Substitutions in a minibinder against an Anaerosphaera ACT domain-containing protein

Target sequence: MVKQLTVFIENKPGSLHKVTEILGKNNINTVTFSLADTTDFGLLRMIVSDPERARECLKGELISTHLNDVIVVQTDRTSESMFKLVSACKDYNIQYMYVWSSRGEATGVVLKVTEGEEAEKLLKDLGFKVLNEKEAYLL

Starting binder sequence: GPKAEPDDLDEELLRLLRYAYRVLREDPTEGAFQDAVDEIVRFIDKYEGSFTPEQRKIVIKLYRLLQKRAILVAESR

Structure prediction before any mutation:
Amino acid sequence: MVKQLTVFIENKPGSLHKVTEILGKNNINTVTFSLADTTDFGLLRMIVSDPERARECLKGELISTHLNDVIVVQTDRTSESMFKLVSACKDYNIQYMYVWSSRGEATGVVLKVTEGEEAEKLLKDLGFKVLNEKEAYLL
Amino acid sequence: GPKAEPDDLDEELLRLLRYAYRVLREDPTEGAFQDAVDEIVRFIDKYEGSFTPEQRKIVIKLYRLLQKRAILVAESR
């Protein structure tokens, strides 16, 4: 599986900017992200080039984070491939998913599901292109 | 699929509250506060989307309390 960085964001001006500034200053690239924003706080979920170093940089600035294991799948941009992926996971609770498009025809899909190791094995057995961290970063 | 079980969330929240109050009373160090804050963020990430408004307020208050204590201890060195 791939390490996702989750950053706790307070609902005040400049909070997100500070996170992006710290990561940029430390030469940490963001592959993709999803912002789950609520009335009281935000969760910035990110695939980054160096998740452990990103966590340490943010911790040094007293920004709270969590590293989480997620599944990353490469698909093409067809609705058929997305349907096949979601259908393959039908017996798992998908807590969240988010997508990004790389250049050309490839799409990256981040999945957080219950029983993540078991779900990852199923997806590999079904022939999905499940990525490791280096592959997800280069996508 | 169905949402996460409310009883599991409530039980984990109660355990998290007890842990945080134990740190506040018995082990008020920068490291212990930071470990507690990290655990709160893990809990929030795990159950995001399943909180009632009341549970969200409790969790946010707890985060802010422990984060303030960590900062105060760090600044007093």

All structures and all effects of sequence changes described here are computed predictions, not measurements.

1. Do p.Val37Leu and p.Tyr63His make the predicted binder–target association less stable? Result: No, it becomes far more stable, and this variant becomes the current lead. In binder helix 2, residue 37 only grazes target Ser64 either way. In helix 3, His63 keeps the tyrosine's packing on target Phe8 and adds a hydrogen bond to Ser64. Binder Gln34 and Asp45 also gain hydrogen bonds. Histidine plausibly suits this partly aromatic, partly polar spot, but neither substitution is tested alone.

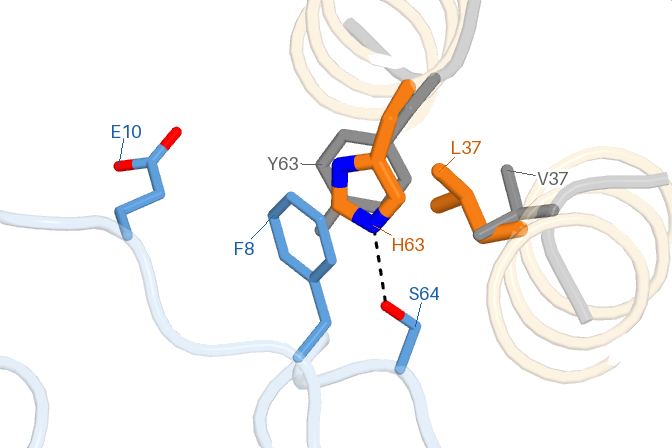
p.Tyr63His and p.Val37Leu (old side chains gray, new ones orange) with target Phe8, Glu10 and Ser64 (blue). Throughout, dashed lines are the polar contacts of just the one model drawn; the text follows the consensus of the predictions, so the two can differ.

2. How does p.Glu48Asp rate as a modification to predicted binding? Result: Neutral, most likely, so it is not kept. This binder loop residue still packs against target Leu43 and forms a salt bridge with Arg45, suggesting that either acid can reach.

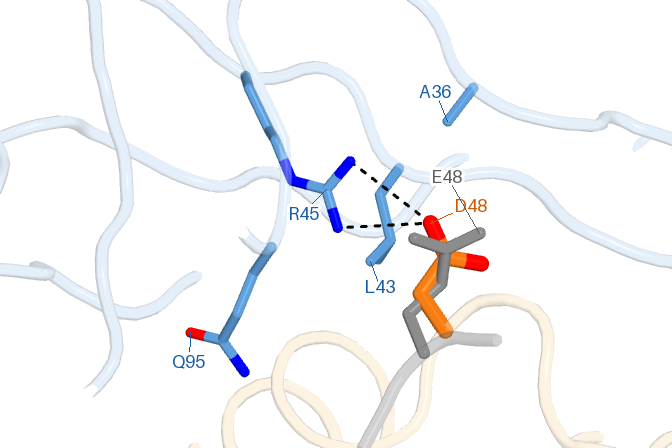
p.Glu48Asp with target Leu43 and Arg45.

3. Is the variant with p.Pro2Ile and p.His63Phe expected to keep, gain or lose binding? Result: Likely to keep it, leaving the current lead unchanged. Near the binder's N-terminus, Ile2 gives up proline's faint contact with target Glu115. Phe63 packs on target Phe8 and Ser64 without histidine's hydrogen bond, which therefore seems dispensable.

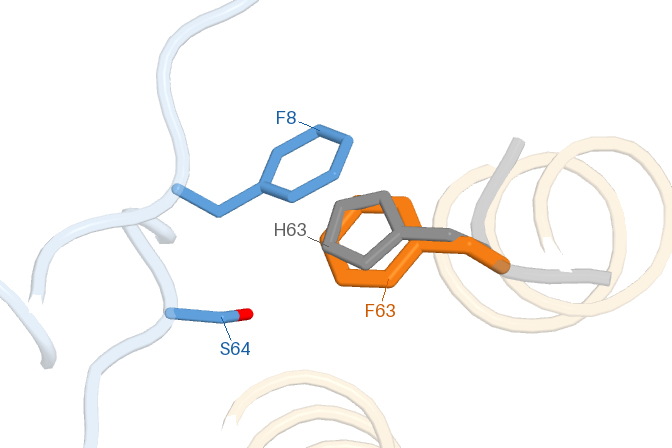
p.His63Phe with target Phe8 and Ser64.

4. Is the p.Arg42Leu variant predicted to bind less well than the current lead? Result: Yes, weaker binding is predicted, and it is dropped. Leucine, like arginine, rests against target His66 from helix 2, but binder Asp45 loses its contacts with target Thr6 and Gln95. The branched side chain may disturb how the helix sits.

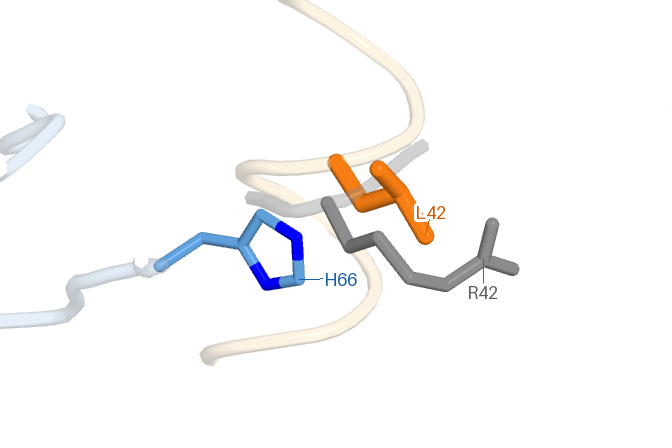
p.Arg42Leu with target His66.

5. What is the predicted binding consequence of p.Leu37Tyr with p.His63Phe? Result: Greatly reduced binding is expected, so both are discarded. No reliable complex emerges to show the new contacts. Since Phe63 is tolerated in trial 3, suspicion falls on Tyr37, perhaps too bulky where leucine just brushes target Ser64.

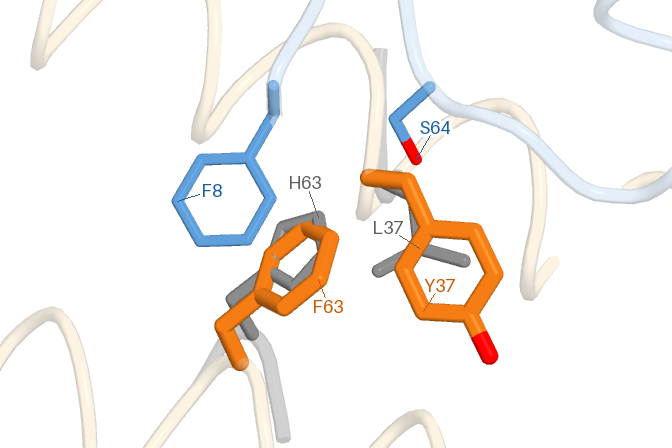
p.His63Phe and p.Leu37Tyr with target Phe8 and Ser64.

6. Do p.Gln34Glu and p.Asp38Lys make the modelled association less stable? Result: Yes, far less stable, and neither is kept. Both lie in helix 2. Binder Gln34 hydrogen-bonds to the backbone of target Lys59 and packs on Lys59 and Leu62, whereas glutamate, lacking the amide's hydrogen-bond donor, scarcely reaches Lys59. Lys38 trades aspartate's bond to the target Thr65 backbone for packing on His66. Either loss could matter.

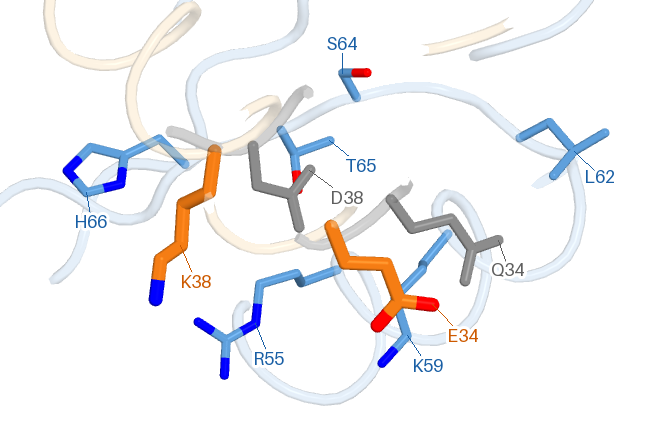
p.Asp38Lys and p.Gln34Glu with target Lys59, Leu62, Thr65 and His66.

7. How do p.Asp38Thr and p.Arg42Thr rate for predicted binding? Result: Harmful, most likely, so the current lead stands. Thr42 gains a hydrogen bond to target His66, but Thr38 loses the one to the Thr65 backbone, and binder Asp35 loses its salt bridge with target Lys59. Threonine's branching also suits helices poorly, which could count at either position.

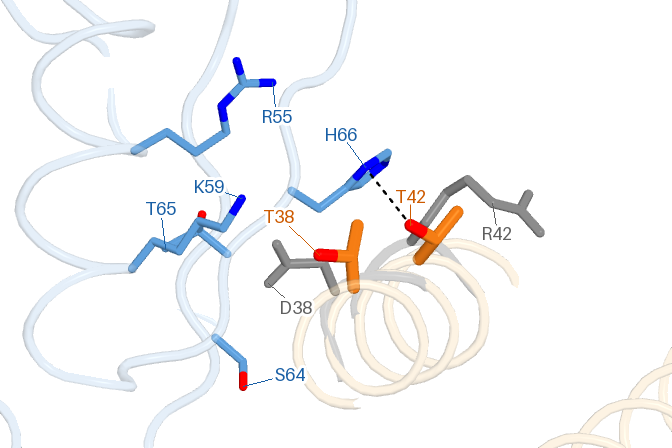
p.Asp38Thr and p.Arg42Thr with target Lys59, Thr65 and His66.

8. Are p.Gln34Gly and p.Asp45Ile expected to keep, gain or lose binding? Result: Likely to lose a great deal, and both are dropped. The complex cannot be modelled with confidence. In the current lead, Asp45 of helix 2 hydrogen-bonds to target Thr6 and Asn68 and pairs with Arg45. Isoleucine's side chain can do none of this, and glycine removes the amide that binds target Lys59, so both are suspects.

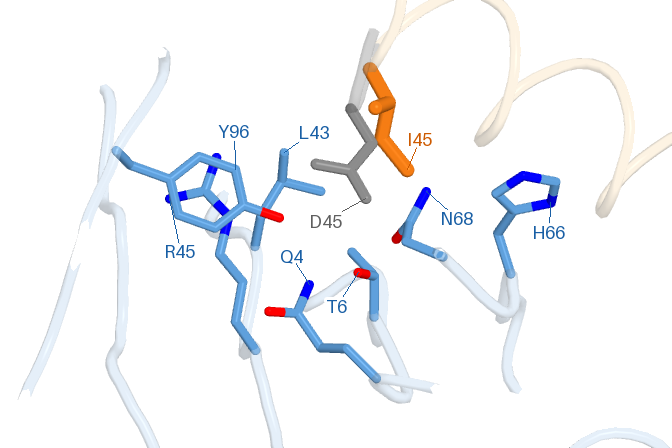
p.Asp45Ile with target Thr6, Arg45 and Asn68.

9. Is weaker binding expected with p.Asp45His and p.Ile60Arg? Result: Yes, it is predicted to be much weaker, so neither is carried forward. The binder's placement becomes uncertain. Histidine removes the negative charge facing target Arg45, while arginine replaces a hydrophobic helix 3 residue that packs on target Asp40 and Phe41. Their effects cannot be separated.

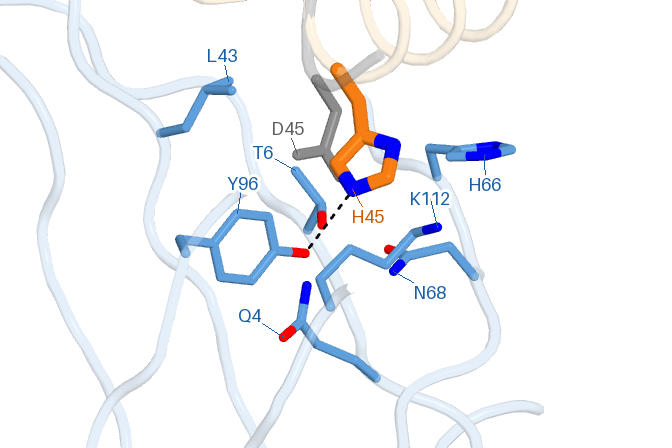
p.Asp45His with target Thr6, Leu43 and Asn68.

10. What does p.Arg56Met mean for predicted binding? Result: Essentially unaltered binding is expected, and the current lead stays. Both side chains lie against target Phe41 from helix 3, so a long, flexible chain appears sufficient without the charge.

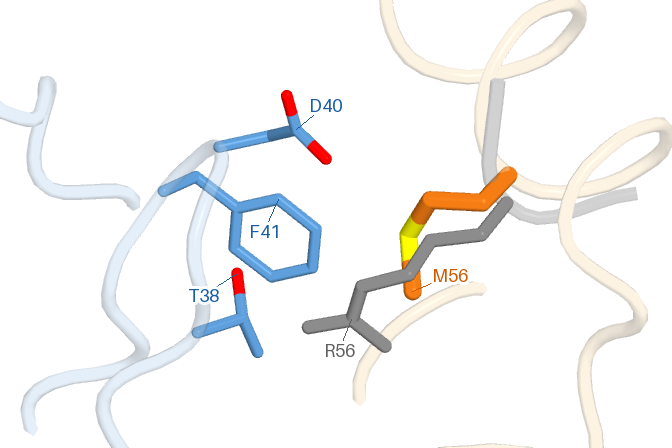
p.Arg56Met with target Thr38, Asp40 and Phe41.

11. Does p.Glu48Phe make the predicted association less stable? Result: No, stability is about the same, and it is not adopted. The ring gives up the salt bridge to target Arg45, keeps Leu43 and spreads over Ala36, Asp37, Thr38 and Phe41. Broader packing may offset the lost charge pair.

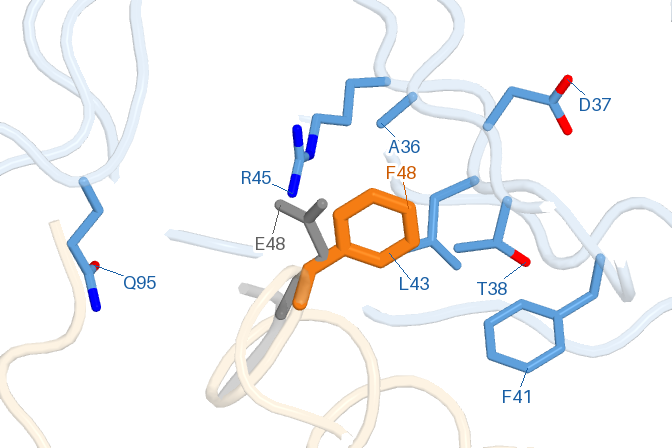
p.Glu48Phe with target Ala36, Asp37, Thr38, Phe41, Leu43 and Arg45.

12. How does p.Arg64Tyr rate for predicted binding? Result: Very harmful, most likely, so it is discarded. No trustworthy arrangement of the chains is found. Binder Arg64, in helix 3, only skims target Glu10, so its contacts do not explain so large a loss. It forms a salt bridge with Glu10 in several other variants, hinting that its charge matters.

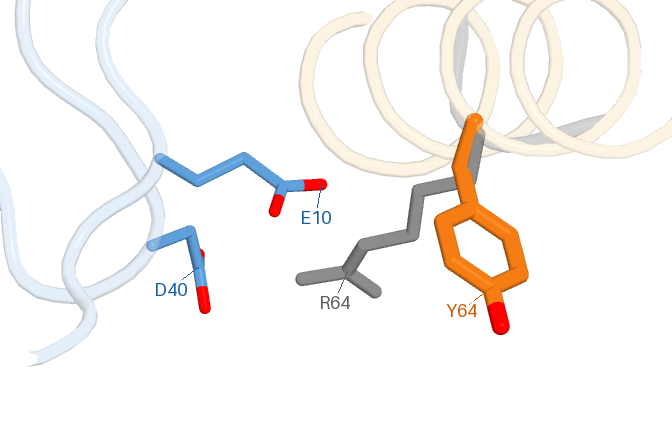
p.Arg64Tyr, laid onto the earlier design's pose, with target Glu10 and Asp40.

13. Is p.Val41Gln expected to keep, gain or lose binding? Result: Likely to lose heavily, and valine stays. The variant has no dependable docked structure. From helix 2, Val41 nestles against target Thr6, Ser64, Thr65 and His66, a space that probably cannot accommodate a longer, polar side chain.

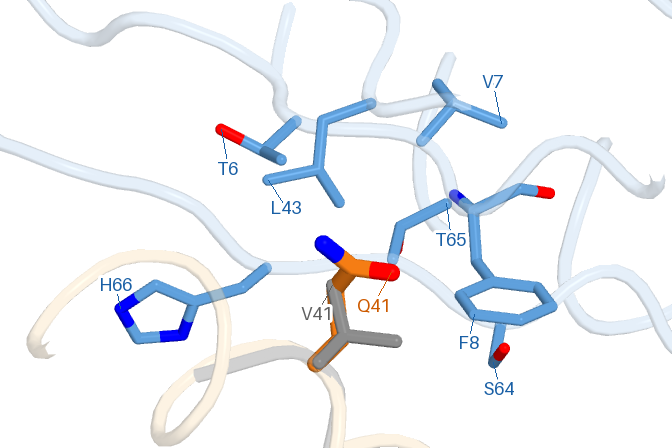
p.Val41Gln, laid onto the earlier design's pose, with target Thr6, Ser64, Thr65 and His66.

14. Is the variant with p.Gln34Glu and p.Asp45Asn expected to bind less well than the current lead? Result: Yes, far weaker binding is predicted, and both are dropped. Glu34 packs on target Lys59 and Leu62 but lacks the backbone hydrogen bond. Asn45 still bonds to target Asn68, but loses the bond to Thr6, and the salt bridge with Arg45 becomes a hydrogen bond. Similar shape seems insufficient, though the blame cannot be divided.

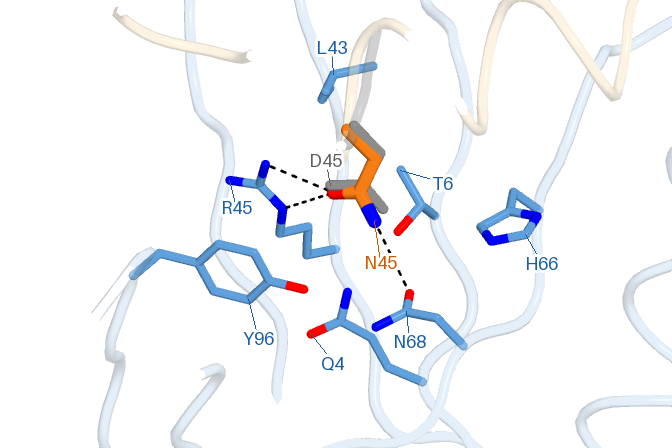
p.Asp45Asn with target Thr6, Arg45 and Asn68.

15. What is the predicted effect of p.Ile44Val with p.Ile71Val? Result: Much the same binding is expected, so the current lead remains. In helix 2, the shorter Val44 retains target Phe41 and Leu43 but leaves Phe8, which binder Val41 and Ile60 now contact, perhaps compensating. In helix 3, Val71 packs on target Leu62, which isoleucine only grazes.

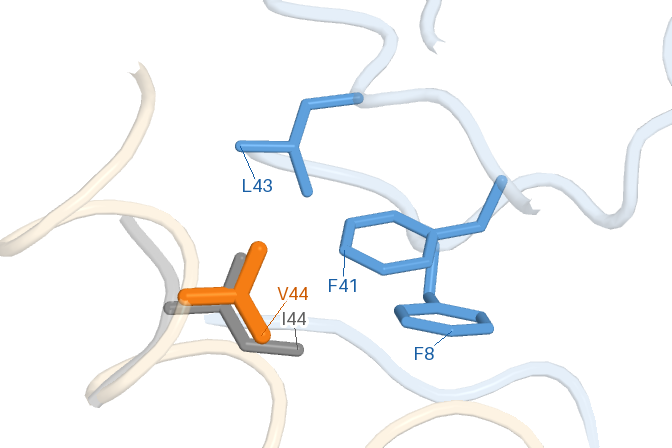
p.Ile44Val with target Phe8, Phe41 and Leu43.

16. Does p.Arg42Gly make the modelled association less stable? Result: No, it becomes more stable, and this variant is now the current lead. Glycine hardly contacts target His66, but binder Asp38 exchanges its bond to the Thr65 backbone for hydrogen bonds with His66. Removing the side chain may let helix 2 settle against His66 in a way that arginine, leucine and threonine do not allow.

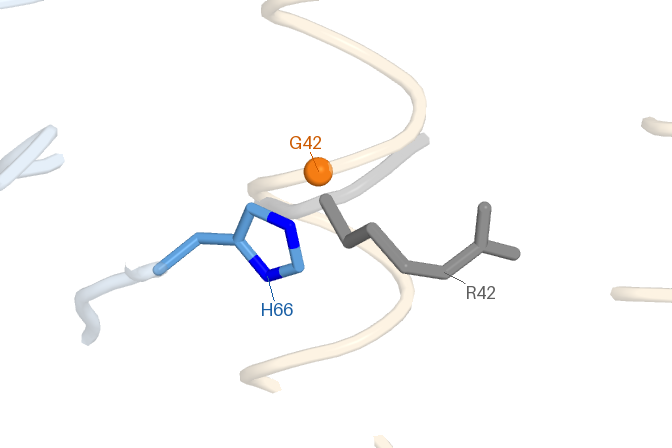
p.Arg42Gly with target His66.

17. How does p.Asp45Glu rate for predicted binding? Result: Harmful, most likely, so aspartate stays. Glutamate keeps the links to target Thr6, Arg45 and Asn68 and adds Tyr96, yet binder Val41 loses its packing on Thr6. The extra length may nudge the helix out of place, so more contacts need not mean a better fit.

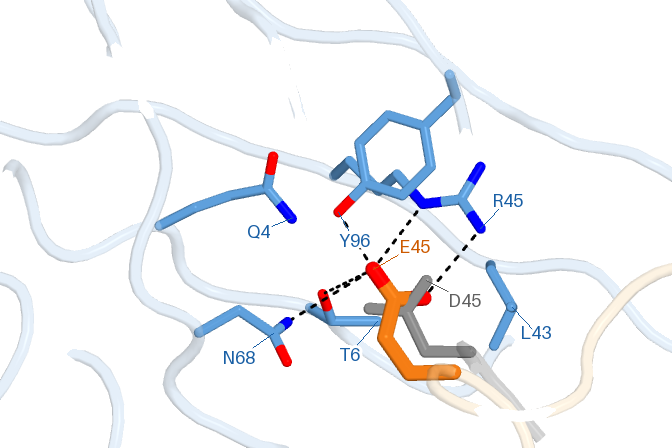
p.Asp45Glu with target Thr6, Arg45, Asn68 and Tyr96.

18. Is p.Ala70Leu expected to keep, gain or lose binding? Result: It is predicted to gain binding, and it becomes the current lead. Alanine in helix 3 has no lasting target contact, whereas leucine reaches target Leu62, as binder Ala74 now does too. This hydrophobic packing apparently outweighs the loss of binder Ile71's contact with Leu62 and Gln67's hydrogen bond to target Ser64.

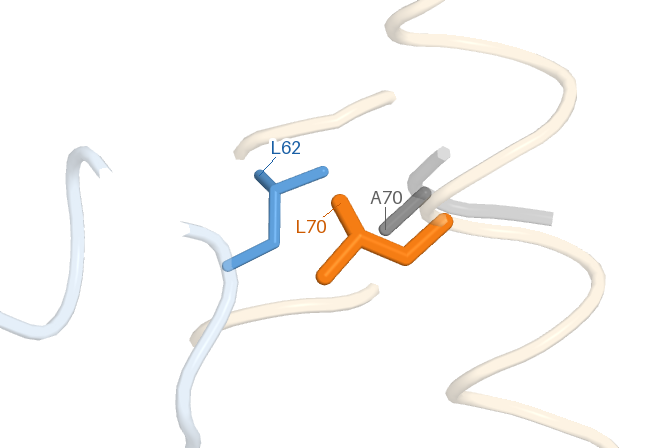
p.Ala70Leu with target Leu62.

The best design overall carries p.Val37Leu, p.Arg42Gly, p.Tyr63His and p.Ala70Leu. Its interface is modelled with confidence, and its predicted binding is far better than the starting binder's.

Final binder sequence: GPKAEPDDLDEELLRLLRYAYRVLREDPTEGAFQDALDEIVGFIDKYEGSFTPEQRKIVIKLHRLLQKRLILVAESR

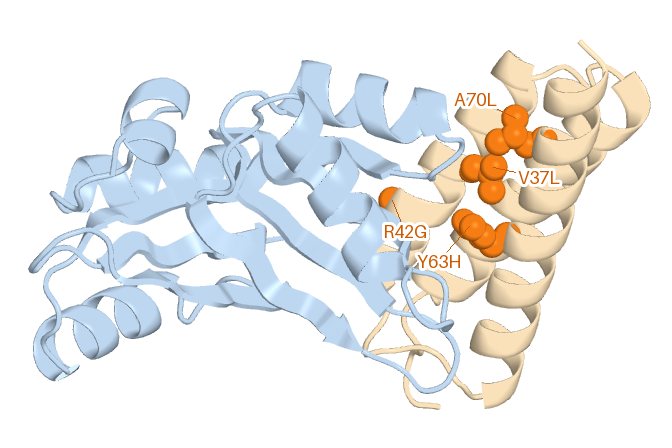
The whole final complex, with the target pale blue, the binder pale orange and side chains that differ from the start as orange spheres.

The predictions favor a binder whose helix 2 fits closely against the target's strands. They favor compact, hydrophobic Val41 against target Thr6 and Ser64 to His66, and short, acidic Asp45 among target Thr6, Arg45, Asn68 and Tyr96. Glycine at binder position 42 is preferred, with Asp38 bonding to target His66. Gln34 is worth keeping for its bond to the target Lys59 backbone, though it is never changed alone.

Around this core, the predictions favor hydrophobic side chains at binder positions 44 and 60 against target Phe41, histidine or phenylalanine at 63 against target Phe8, and leucine at 70 against target Leu62. Binder positions 48 and 56 tolerate both charged and hydrophobic residues. The changes to avoid are glutamine at 41, leucine at 42, glutamate at 45 and tyrosine at 64, and probably also tyrosine at 37 and loss of the negative charge at 45.